The target was a DUF1651 domain-containing protein from an unclassified Synechococcus, with the sequence: MPNWDHTTQEQPLQAGRDGWLVNGDEQLLVRFSNGQSTAHGRWVVLSTYRWVRPHPPEPQSQRRMLEHNAIEAWQNMQKVGWRRCRPPVR

The starting antibody Fv, numbered sequentially along each chain, was: VH: QVQLQQSGPRLVRPSQTLSLTCAISGDSITAVQNRWSWIRQSPSRGLEWLGRTLPMLLNNNYYAVSVKSRITVNPDTSRNQFTLQLNSVTPEDTALYYCARVLVTPGGTYYIDYWGQGTLVTVSS VL: QSALTQPASVSGSPGQSITISCTGTSSVNLSNKPVSWYQQHPDKAPKVLLYDVSKRPSGVSSRFSGSKSGNTASLTISGLQAEDQADYHCSSYLRGGKFVFGGGTKLTVL

Structure prediction before any mutation:
Amino acid sequence: MPNWDHTTQEQPLQAGRDGWLVNGDEQLLVRFSNGQSTAHGRWVVLSTYRWVRPHPPEPQSQRRMLEHNAIEAWQNMQKVGWRRCRPPVR
Amino acid sequence: QVQLQQSGPRLVRPSQTLSLTCAISGDSITAVQNRWSWIRQSPSRGLEWLGRTLPMLLNNNYYAVSVKSRITVNPDTSRNQFTLQLNSVTPEDTALYYCARVLVTPGGTYYIDYWGQGTLVTVSS
Amino acid sequence: QSALTQPASVSGSPGQSITISCTGTSSVNLSNKPVSWYQQHPDKAPKVLLYDVSKRPSGVSSRFSGSKSGNTASLTISGLQAEDQADYHCSSYLRGGKFVFGGGTKLTVL
Repeated sequence: MPNWDHTTQEQPLQAGRDGWLVNGDEQLLVRFSNGQSTAHGRWVVLSTYRWVRPHPPEPQSQRRMLEHNAIEAWQNMQKVGWRRCRPPVR
Repeated sequence: QVQLQQSGPRLVRPSQTLSLTCAISGDSITAVQNRWSWIRQSPSRGLEWLGRTLPMLLNNNYYAVSVKSRITVNPDTSRNQFTLQLNSVTPEDTALYYCARVLVTPGGTYYIDYWGQGTLVTVSS
Repeated sequence: QSALTQPASVSGSPGQSITISCTGTSSVNLSNKPVSWYQQHPDKAPKVLLYDVSKRPSGVSSRFSGSKSGNTASLTISGLQAEDQADYHCSSYLRGGKFVFGGGTKLTVL
């Protein structure tokens, strides 16, 4: 666990809530991050970047979805060529 | 079971916009394993990939360099369909146009597993 | 000017085996790329025969097989039948969602 905060380690279900997926064949990077909670439930924001190395990721779009849909998307994307990665830093 | 049904005009005048629609049945346009493409075929250039959309990731489209300045591919998720718009057409855009599903396998391989029936579009005065 | 090179035509007699080649050009090297093959009968849309070099989708006859050596992929059709008379296109996938195609090969069954 590359976290300094024990509270972050207590969030083992980060999949689809907070994390990064990369697909080199698509030259894309997607960040899943916590959104607001509403009466409809917890939302997750998906931020899409175009990433052609050696250039930094370039923002493309954002969308949001309910948490259960984000978890499903996270799992299904990894079945078809997306891989977990660390946050892109320079 | 998966079916791609094309529609749109077959005759377009030079300088106008070519517009085609592809309606999908038996699958969801937002499925994460699928990409949706337009491909055209002419005697002089053979099969030519034009562009694709990835509807689950909004505003994420790729286009062939040869048409990049003139092309738009738009998903319509509420109607489970996607469109091709090609602006400023010339007679060189006369071709048989296909929509297609690109499948991404679990091994990360891409191929076209379903094609629409084709629409012959003639660009002429 | 196709990104992939195919012979313009090949021919064979019923029962024979034939091979159609697909070679990368200076713009596309196939040695580390997937290859797919499509059959197209006159006035019909293409139909996938093989993907990932040698894999057959459900419903495609085992008479169709594929291989790749270095920069050249091959489609082999064994036990030729009259219905195999068609155009055959090879294709590869490039980063960024691009497909490239060969110029196509017309197979004549004599």

All structures and all gains or losses in binding described here were computed, and none was checked by experiment.

In the first round, heavy T105K/light F99W came out ahead of the starting design in the prediction. Neither new side chain held a steady contact with the target, and the old threonine had only grazed target Lys79 and Val80. Light Arg95 newly settled against target Asp25, but the contacts offered no clear explanation for the gain. Both substitutions were carried forward in the current lead.

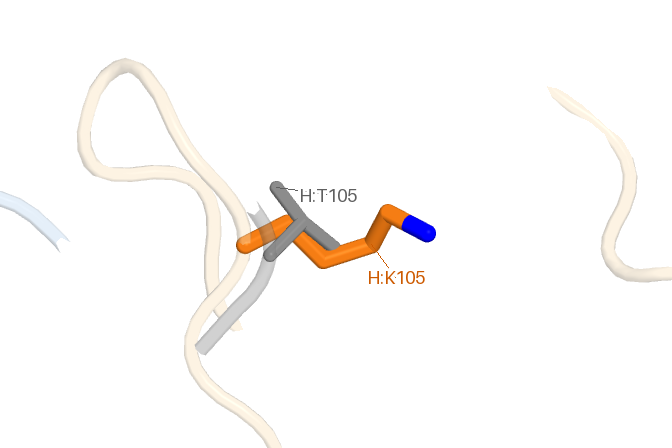
Heavy T105K is shown with the old side chain in gray and the new one in orange, while target residues, blue in close-ups, lie too far away to appear. Dashes in these pictures mark polar contacts in a single prediction; the text goes by what most predictions agree on, which may be fewer bonds.

Heavy L57H, in the second round, was predicted to bind far worse than the current lead. The leucine, in CDR-H2, had rested on target Val30 and Trp82, whereas the histidine lay against target Thr48 and Gln60 and hydrogen-bonded to Ser61. Two neighboring backbone hydrogen bonds disappeared, from heavy Met56 to target Arg63 and from heavy Leu58 to target Ser61. The polar ring probably suited the hydrophobic patch poorly, and its move disturbed the loop's alignment with the target strand.

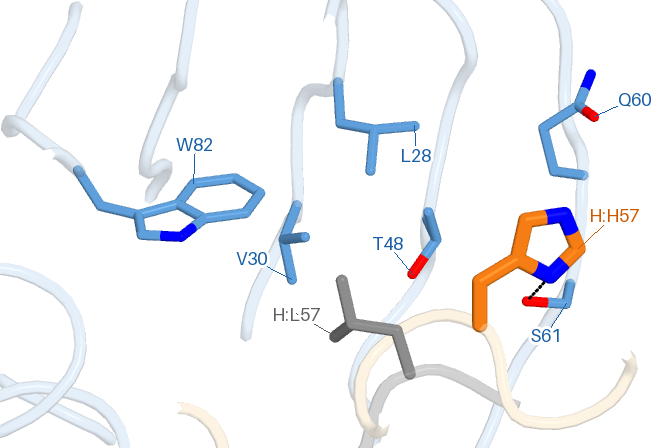
Heavy L57H is shown with target Leu28, Val30, Thr48, Gln60, Ser61 and Trp82.

The third round tested heavy Q33W/light Y93N, and the predicted effect was negative. In CDR-H1, the tryptophan kept the glutamine's contact with target Val80 and added one with Asn76. In CDR-L3, the asparagine lost the tyrosine's hydrogen bond to the backbone of target Asp25, and heavy Tyr110 and light Arg95 also stopped packing on that aspartate. These losses may have outweighed the added contact, although the two substitutions were not tested separately.

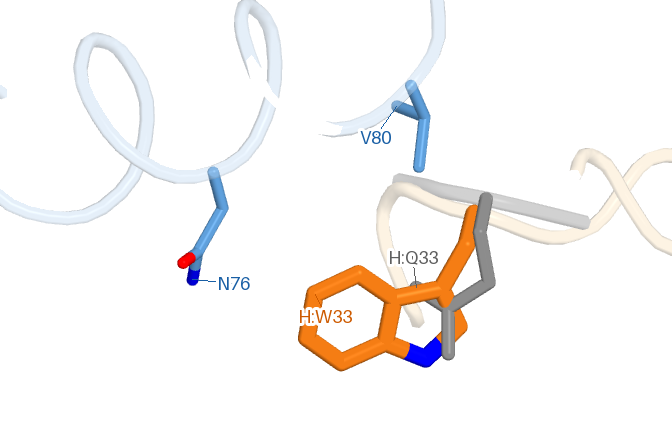
Heavy Q33W is shown beside target Asn76 and Val80.

With heavy L54E/P106D, the fourth round fell far behind the current lead in the prediction. Heavy Leu54 in CDR-H2 had only brushed target Leu28, and heavy Pro106 in CDR-H3 had only brushed target Lys79. The variant could not be placed reliably on the target, so its contacts were unknown. A charge near hydrophobic surface and the loss of proline's rigidity were both plausible costs.

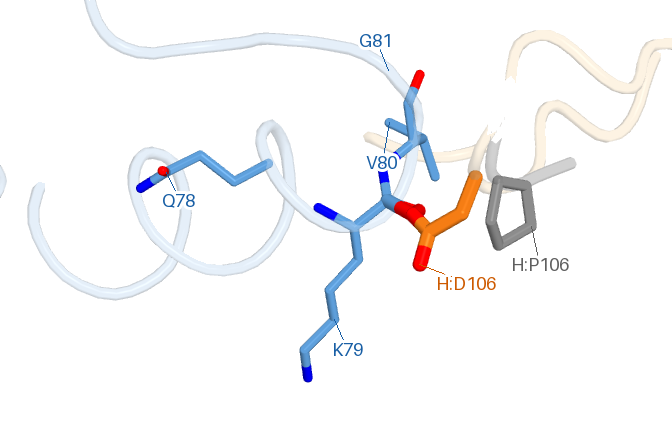
Heavy P106D is shown with target Gln78, Lys79, Val80 and Gly81.

Heavy L54D/light Y93I, in the fifth round, was far inferior by the score. It replaced the leucine near target Leu28 with an acid and removed the tyrosine that bonded to the backbone of target Asp25. Again no dependable model of the complex emerged. Two such results suggested that heavy position 54 tolerated a carboxylate poorly, though each involved a second substitution.

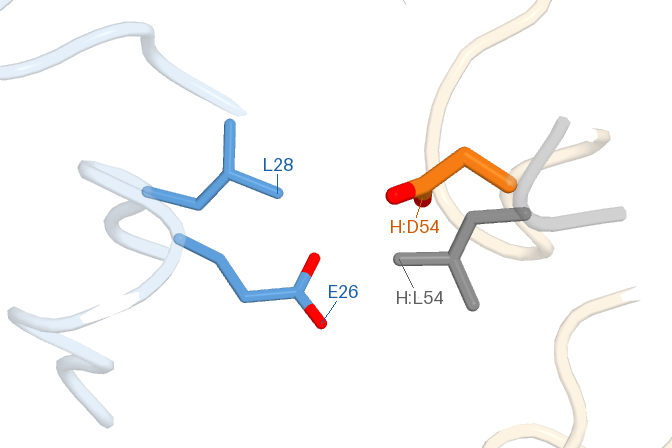
Heavy L54D is shown near target Glu26 and Leu28.

The sixth round introduced light G96I, which was predicted to bind worse. The CDR-L3 glycine had formed a main-chain hydrogen bond with the backbone of target Asp25. Isoleucine exchanged this for packing on target Glu26 and Gln27, while heavy Tyr62 and light Tyr93 lost their own bonds to the target backbone. The branched side chain apparently prevented the close approach that these bonds required.

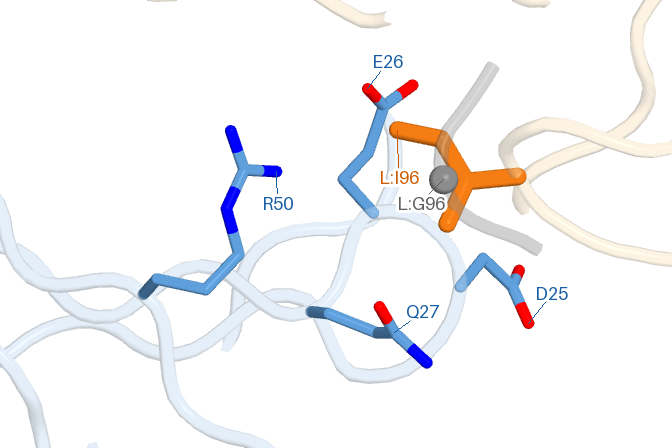
Light G96I is shown with target Asp25, Glu26, Gln27 and Arg50.

In the seventh round, heavy N60F/light G97H had a strongly negative predicted effect. The phenylalanine kept the asparagine's contact with target Leu28 and also reached target Gln60. The histidine pressed on target Asp25 and Glu26, where glycine had scarcely met the aspartate. However, heavy Tyr110, light Tyr93 and light Arg95 all lost interactions with target Asp25. Added bulk seemed to displace existing contacts, but neither substitution could be blamed alone.

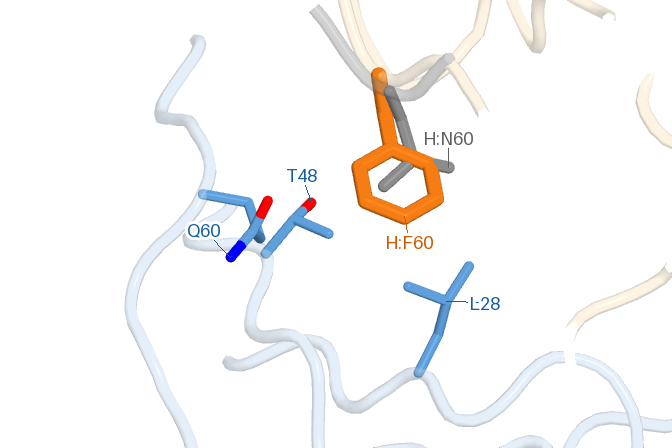
Heavy N60F is shown with target Leu28, Thr48 and Gln60.

Light G96N, in the eighth round, came out about level with the current lead in the prediction and was not retained. Asparagine preserved the backbone bond to target Asp25 and added packing and a hydrogen bond with target Gln27, to no net advantage. It readily adopts backbone conformations otherwise typical of glycine, which may explain why it was tolerated where isoleucine was not.

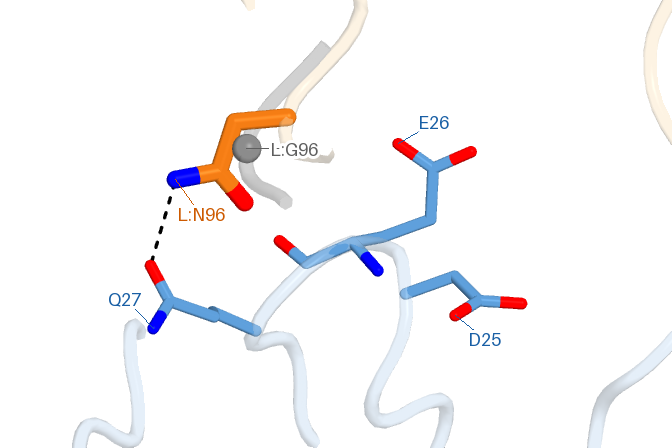
Light G96N is shown beside target Asp25, Glu26 and Gln27.

The ninth round tried heavy R35N, and predicted binding was far worse. The CDR-H1 arginine had formed a salt bridge with target Glu26, which the shorter, neutral asparagine hardly reached. Light Tyr93 switched its hydrogen bond from target Asp25 to Glu26, and heavy Tyr62 lost its packing on target Arg50. A neutral hydrogen bond was evidently a poor replacement for the charge pair.

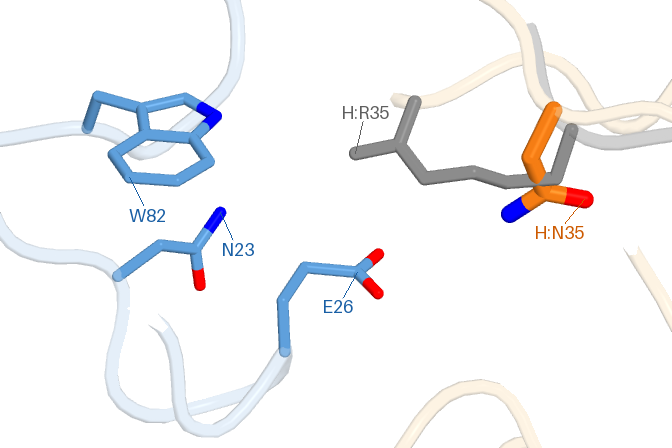
Heavy R35N is shown with target Asn23, Glu26 and Trp82.

Light Y93F, in the tenth round, was superior by the score and joined the current lead. Removing the hydroxyl eliminated the bond to the backbone of target Asp25 and left the ring in slight contact with Asp25 and Glu26. Light Arg95 also left the aspartate, but heavy Tyr62 gained packing on target Glu26 and heavy Tyr110 gained a hydrogen bond to target Asn23. The benefit may therefore have come from a better fit of these neighbors. The tyrosine's bond proved dispensable, so its loss alone was unlikely to explain the earlier setbacks.

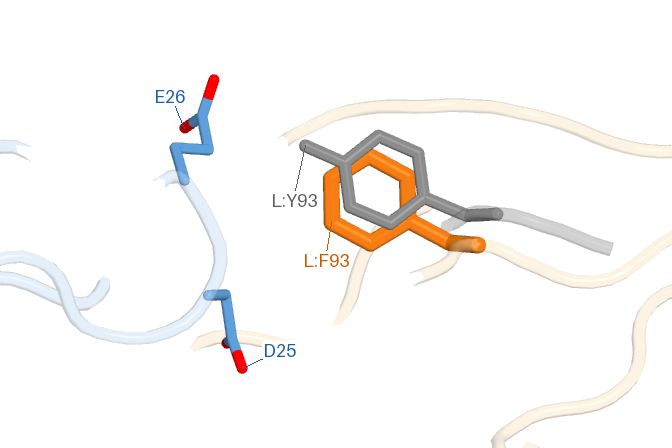
Light Y93F is shown beside target Asp25 and Glu26.

In the eleventh round, heavy M56Y/Y110R came out behind in the prediction. Heavy Tyr56 reproduced the methionine's packing on target Met77 and its backbone bond to target Arg63. In CDR-H3, heavy Arg110 formed salt bridges with target Asp25 and Glu26, replacing a tyrosine that had packed on both and hydrogen-bonded to Asn23 and Glu26. Contacts in CDR-H1 shifted as well, with heavy Gln33 leaving target Val80. In this pairing, extra charge complementarity did not make up for what was lost.

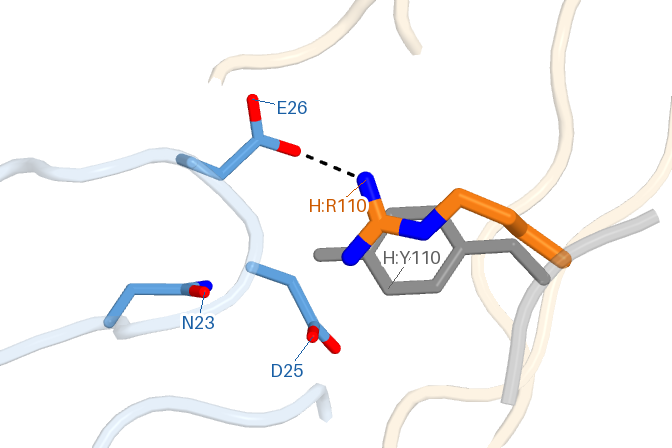
Heavy Y110R is shown with target Asn23, Asp25 and Glu26.

The twelfth round examined light G96H, which was inferior by the score. Like asparagine, histidine packed on target Gln27 and hydrogen-bonded to it, but like isoleucine it gave up the glycine's backbone bond to target Asp25. Across the three substitutions, the outcome tracked that main-chain bond, suggesting that it mattered more than added side-chain contact.

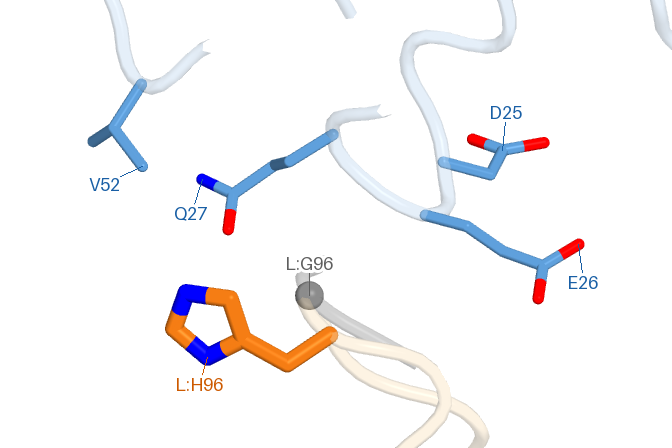
Light G96H is shown with target Asp25, Glu26, Gln27 and Val52.

Heavy K105T restored the original CDR-H3 residue in the thirteenth round and left predicted binding essentially unchanged. Both side chains merely skimmed target Lys79 and Val80, although the reversion cost heavy Gly107 a backbone bond to target Lys79. The current lead kept its lysine, but the result hinted that light F99W had supplied the first round's gain.

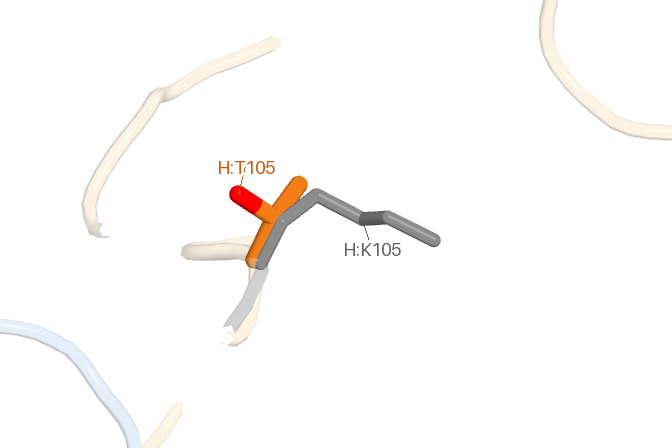
Heavy K105T is shown with no target residue near enough to be drawn.

For heavy L54F, in the fourteenth round, the predicted effect was positive, and the variant became the current lead. The leucine had made glancing contact with target Leu28, and the phenylalanine made similarly slight contact with target Trp82. Farther along CDR-H2, heavy Leu58 and Asn59 gained backbone hydrogen bonds to target Gln60. The larger hydrophobic side chain probably helped to position the loop, a role consistent with the poor showing of both variants that had an acid here.

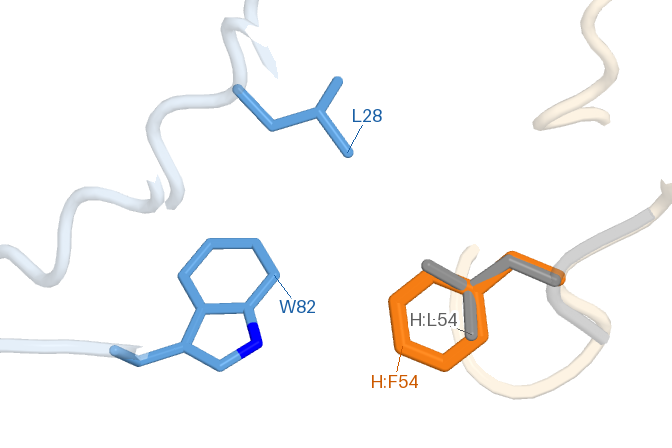
Heavy L54F is shown near target Leu28 and Trp82.

The fifteenth round tested heavy R35Q/light G96E, which was predicted to bind far worse. Light Glu96 kept the backbone bond to target Asp25, engaged target Gln27 and formed a salt bridge with target Arg50. Heavy Gln35, however, offered target Glu26 a hydrogen bond in place of a salt bridge, and the two CDR-H2 backbone bonds to target Gln60 vanished. Given the ninth round, losing the arginine was the likelier cause.

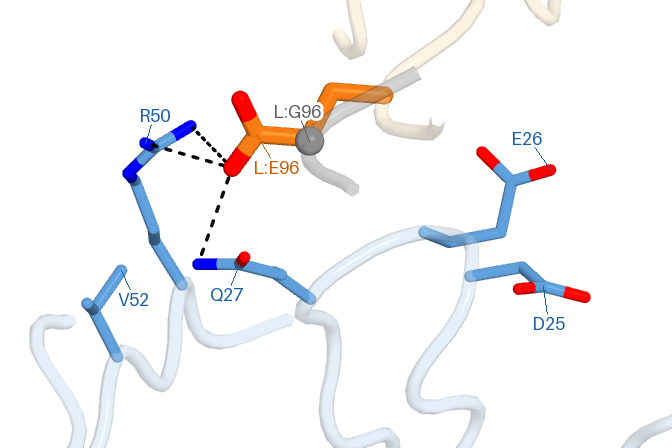
Light G96E is shown with target Asp25, Glu26, Gln27, Arg50 and Val52.

Heavy N60Q/G107Y, in the sixteenth round, trailed the current lead in the prediction. Heavy Asn60 had packed on target Leu28 and hydrogen-bonded to target Gln60, whereas the longer glutamine turned to target Thr48 and Ser61. The tyrosine lost the glycine's backbone bond to target Lys79 and only grazed Lys79 and Gly81. Heavy Leu58 and Asn59 also lost their bonds to target Gln60, so either loop could have contributed to the decline.

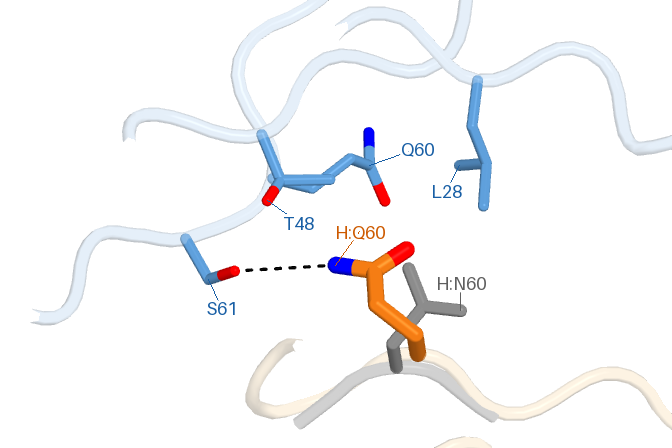
Heavy N60Q is shown with target Leu28, Thr48, Gln60 and Ser61.

The best design overall came from the fourteenth round and carried heavy L54F/T105K and light Y93F/F99W. It was predicted to bind far better than the starting design, and its interface was modelled with confidence.

Its sequence was: VH: QVQLQQSGPRLVRPSQTLSLTCAISGDSITAVQNRWSWIRQSPSRGLEWLGRTFPMLLNNNYYAVSVKSRITVNPDTSRNQFTLQLNSVTPEDTALYYCARVLVKPGGTYYIDYWGQGTLVTVSS VL: QSALTQPASVSGSPGQSITISCTGTSSVNLSNKPVSWYQQHPDKAPKVLLYDVSKRPSGVSSRFSGSKSGNTASLTISGLQAEDQADYHCSSFLRGGKWVFGGGTKLTVL

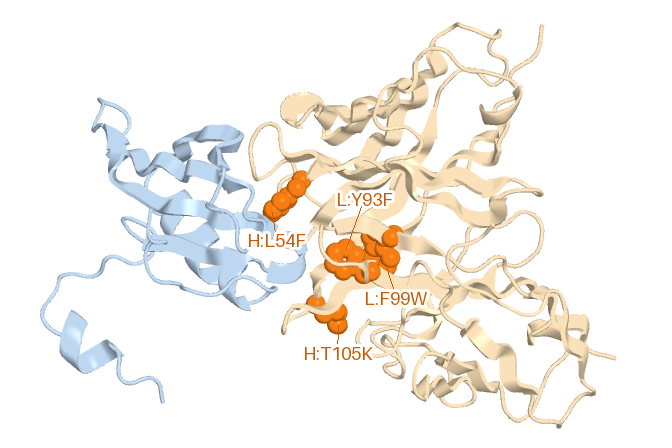
The whole final complex is shown with the target in pale blue, the binder in pale orange and the side chains that differ from the start as orange spheres.

Taken together, the predictions favored a binder that met target Glu26 with salt bridges from heavy Arg35 and Arg52, flanked by heavy Tyr62 and Tyr110. Beside these, they preferred phenylalanine at light 93 and a residue at light 96, glycine or asparagine, that preserved the backbone bond to target Asp25. A second anchor was the hydrophobic heavy Leu57 on target Val30 and Trp82, with the surrounding CDR-H2 backbone bonded to target Gln60, Ser61 and Arg63 and apparently supported by phenylalanine at heavy 54. Heavy Val32, Gln33, Met56 and Val104 covered target Asn76, Met77 and Val80, and tryptophan at light 99 may have helped indirectly.

The predictions disfavored neutral amides at heavy 35, histidine at heavy 57, and isoleucine or histidine at light 96. On the weaker evidence of paired substitutions, they also disfavored acids at heavy 54 and larger side chains at heavy 60. New side-chain contacts generally failed to compensate when the Glu26 salt bridge, the hydrophobic anchor or the binder's main-chain hydrogen bonds were given up.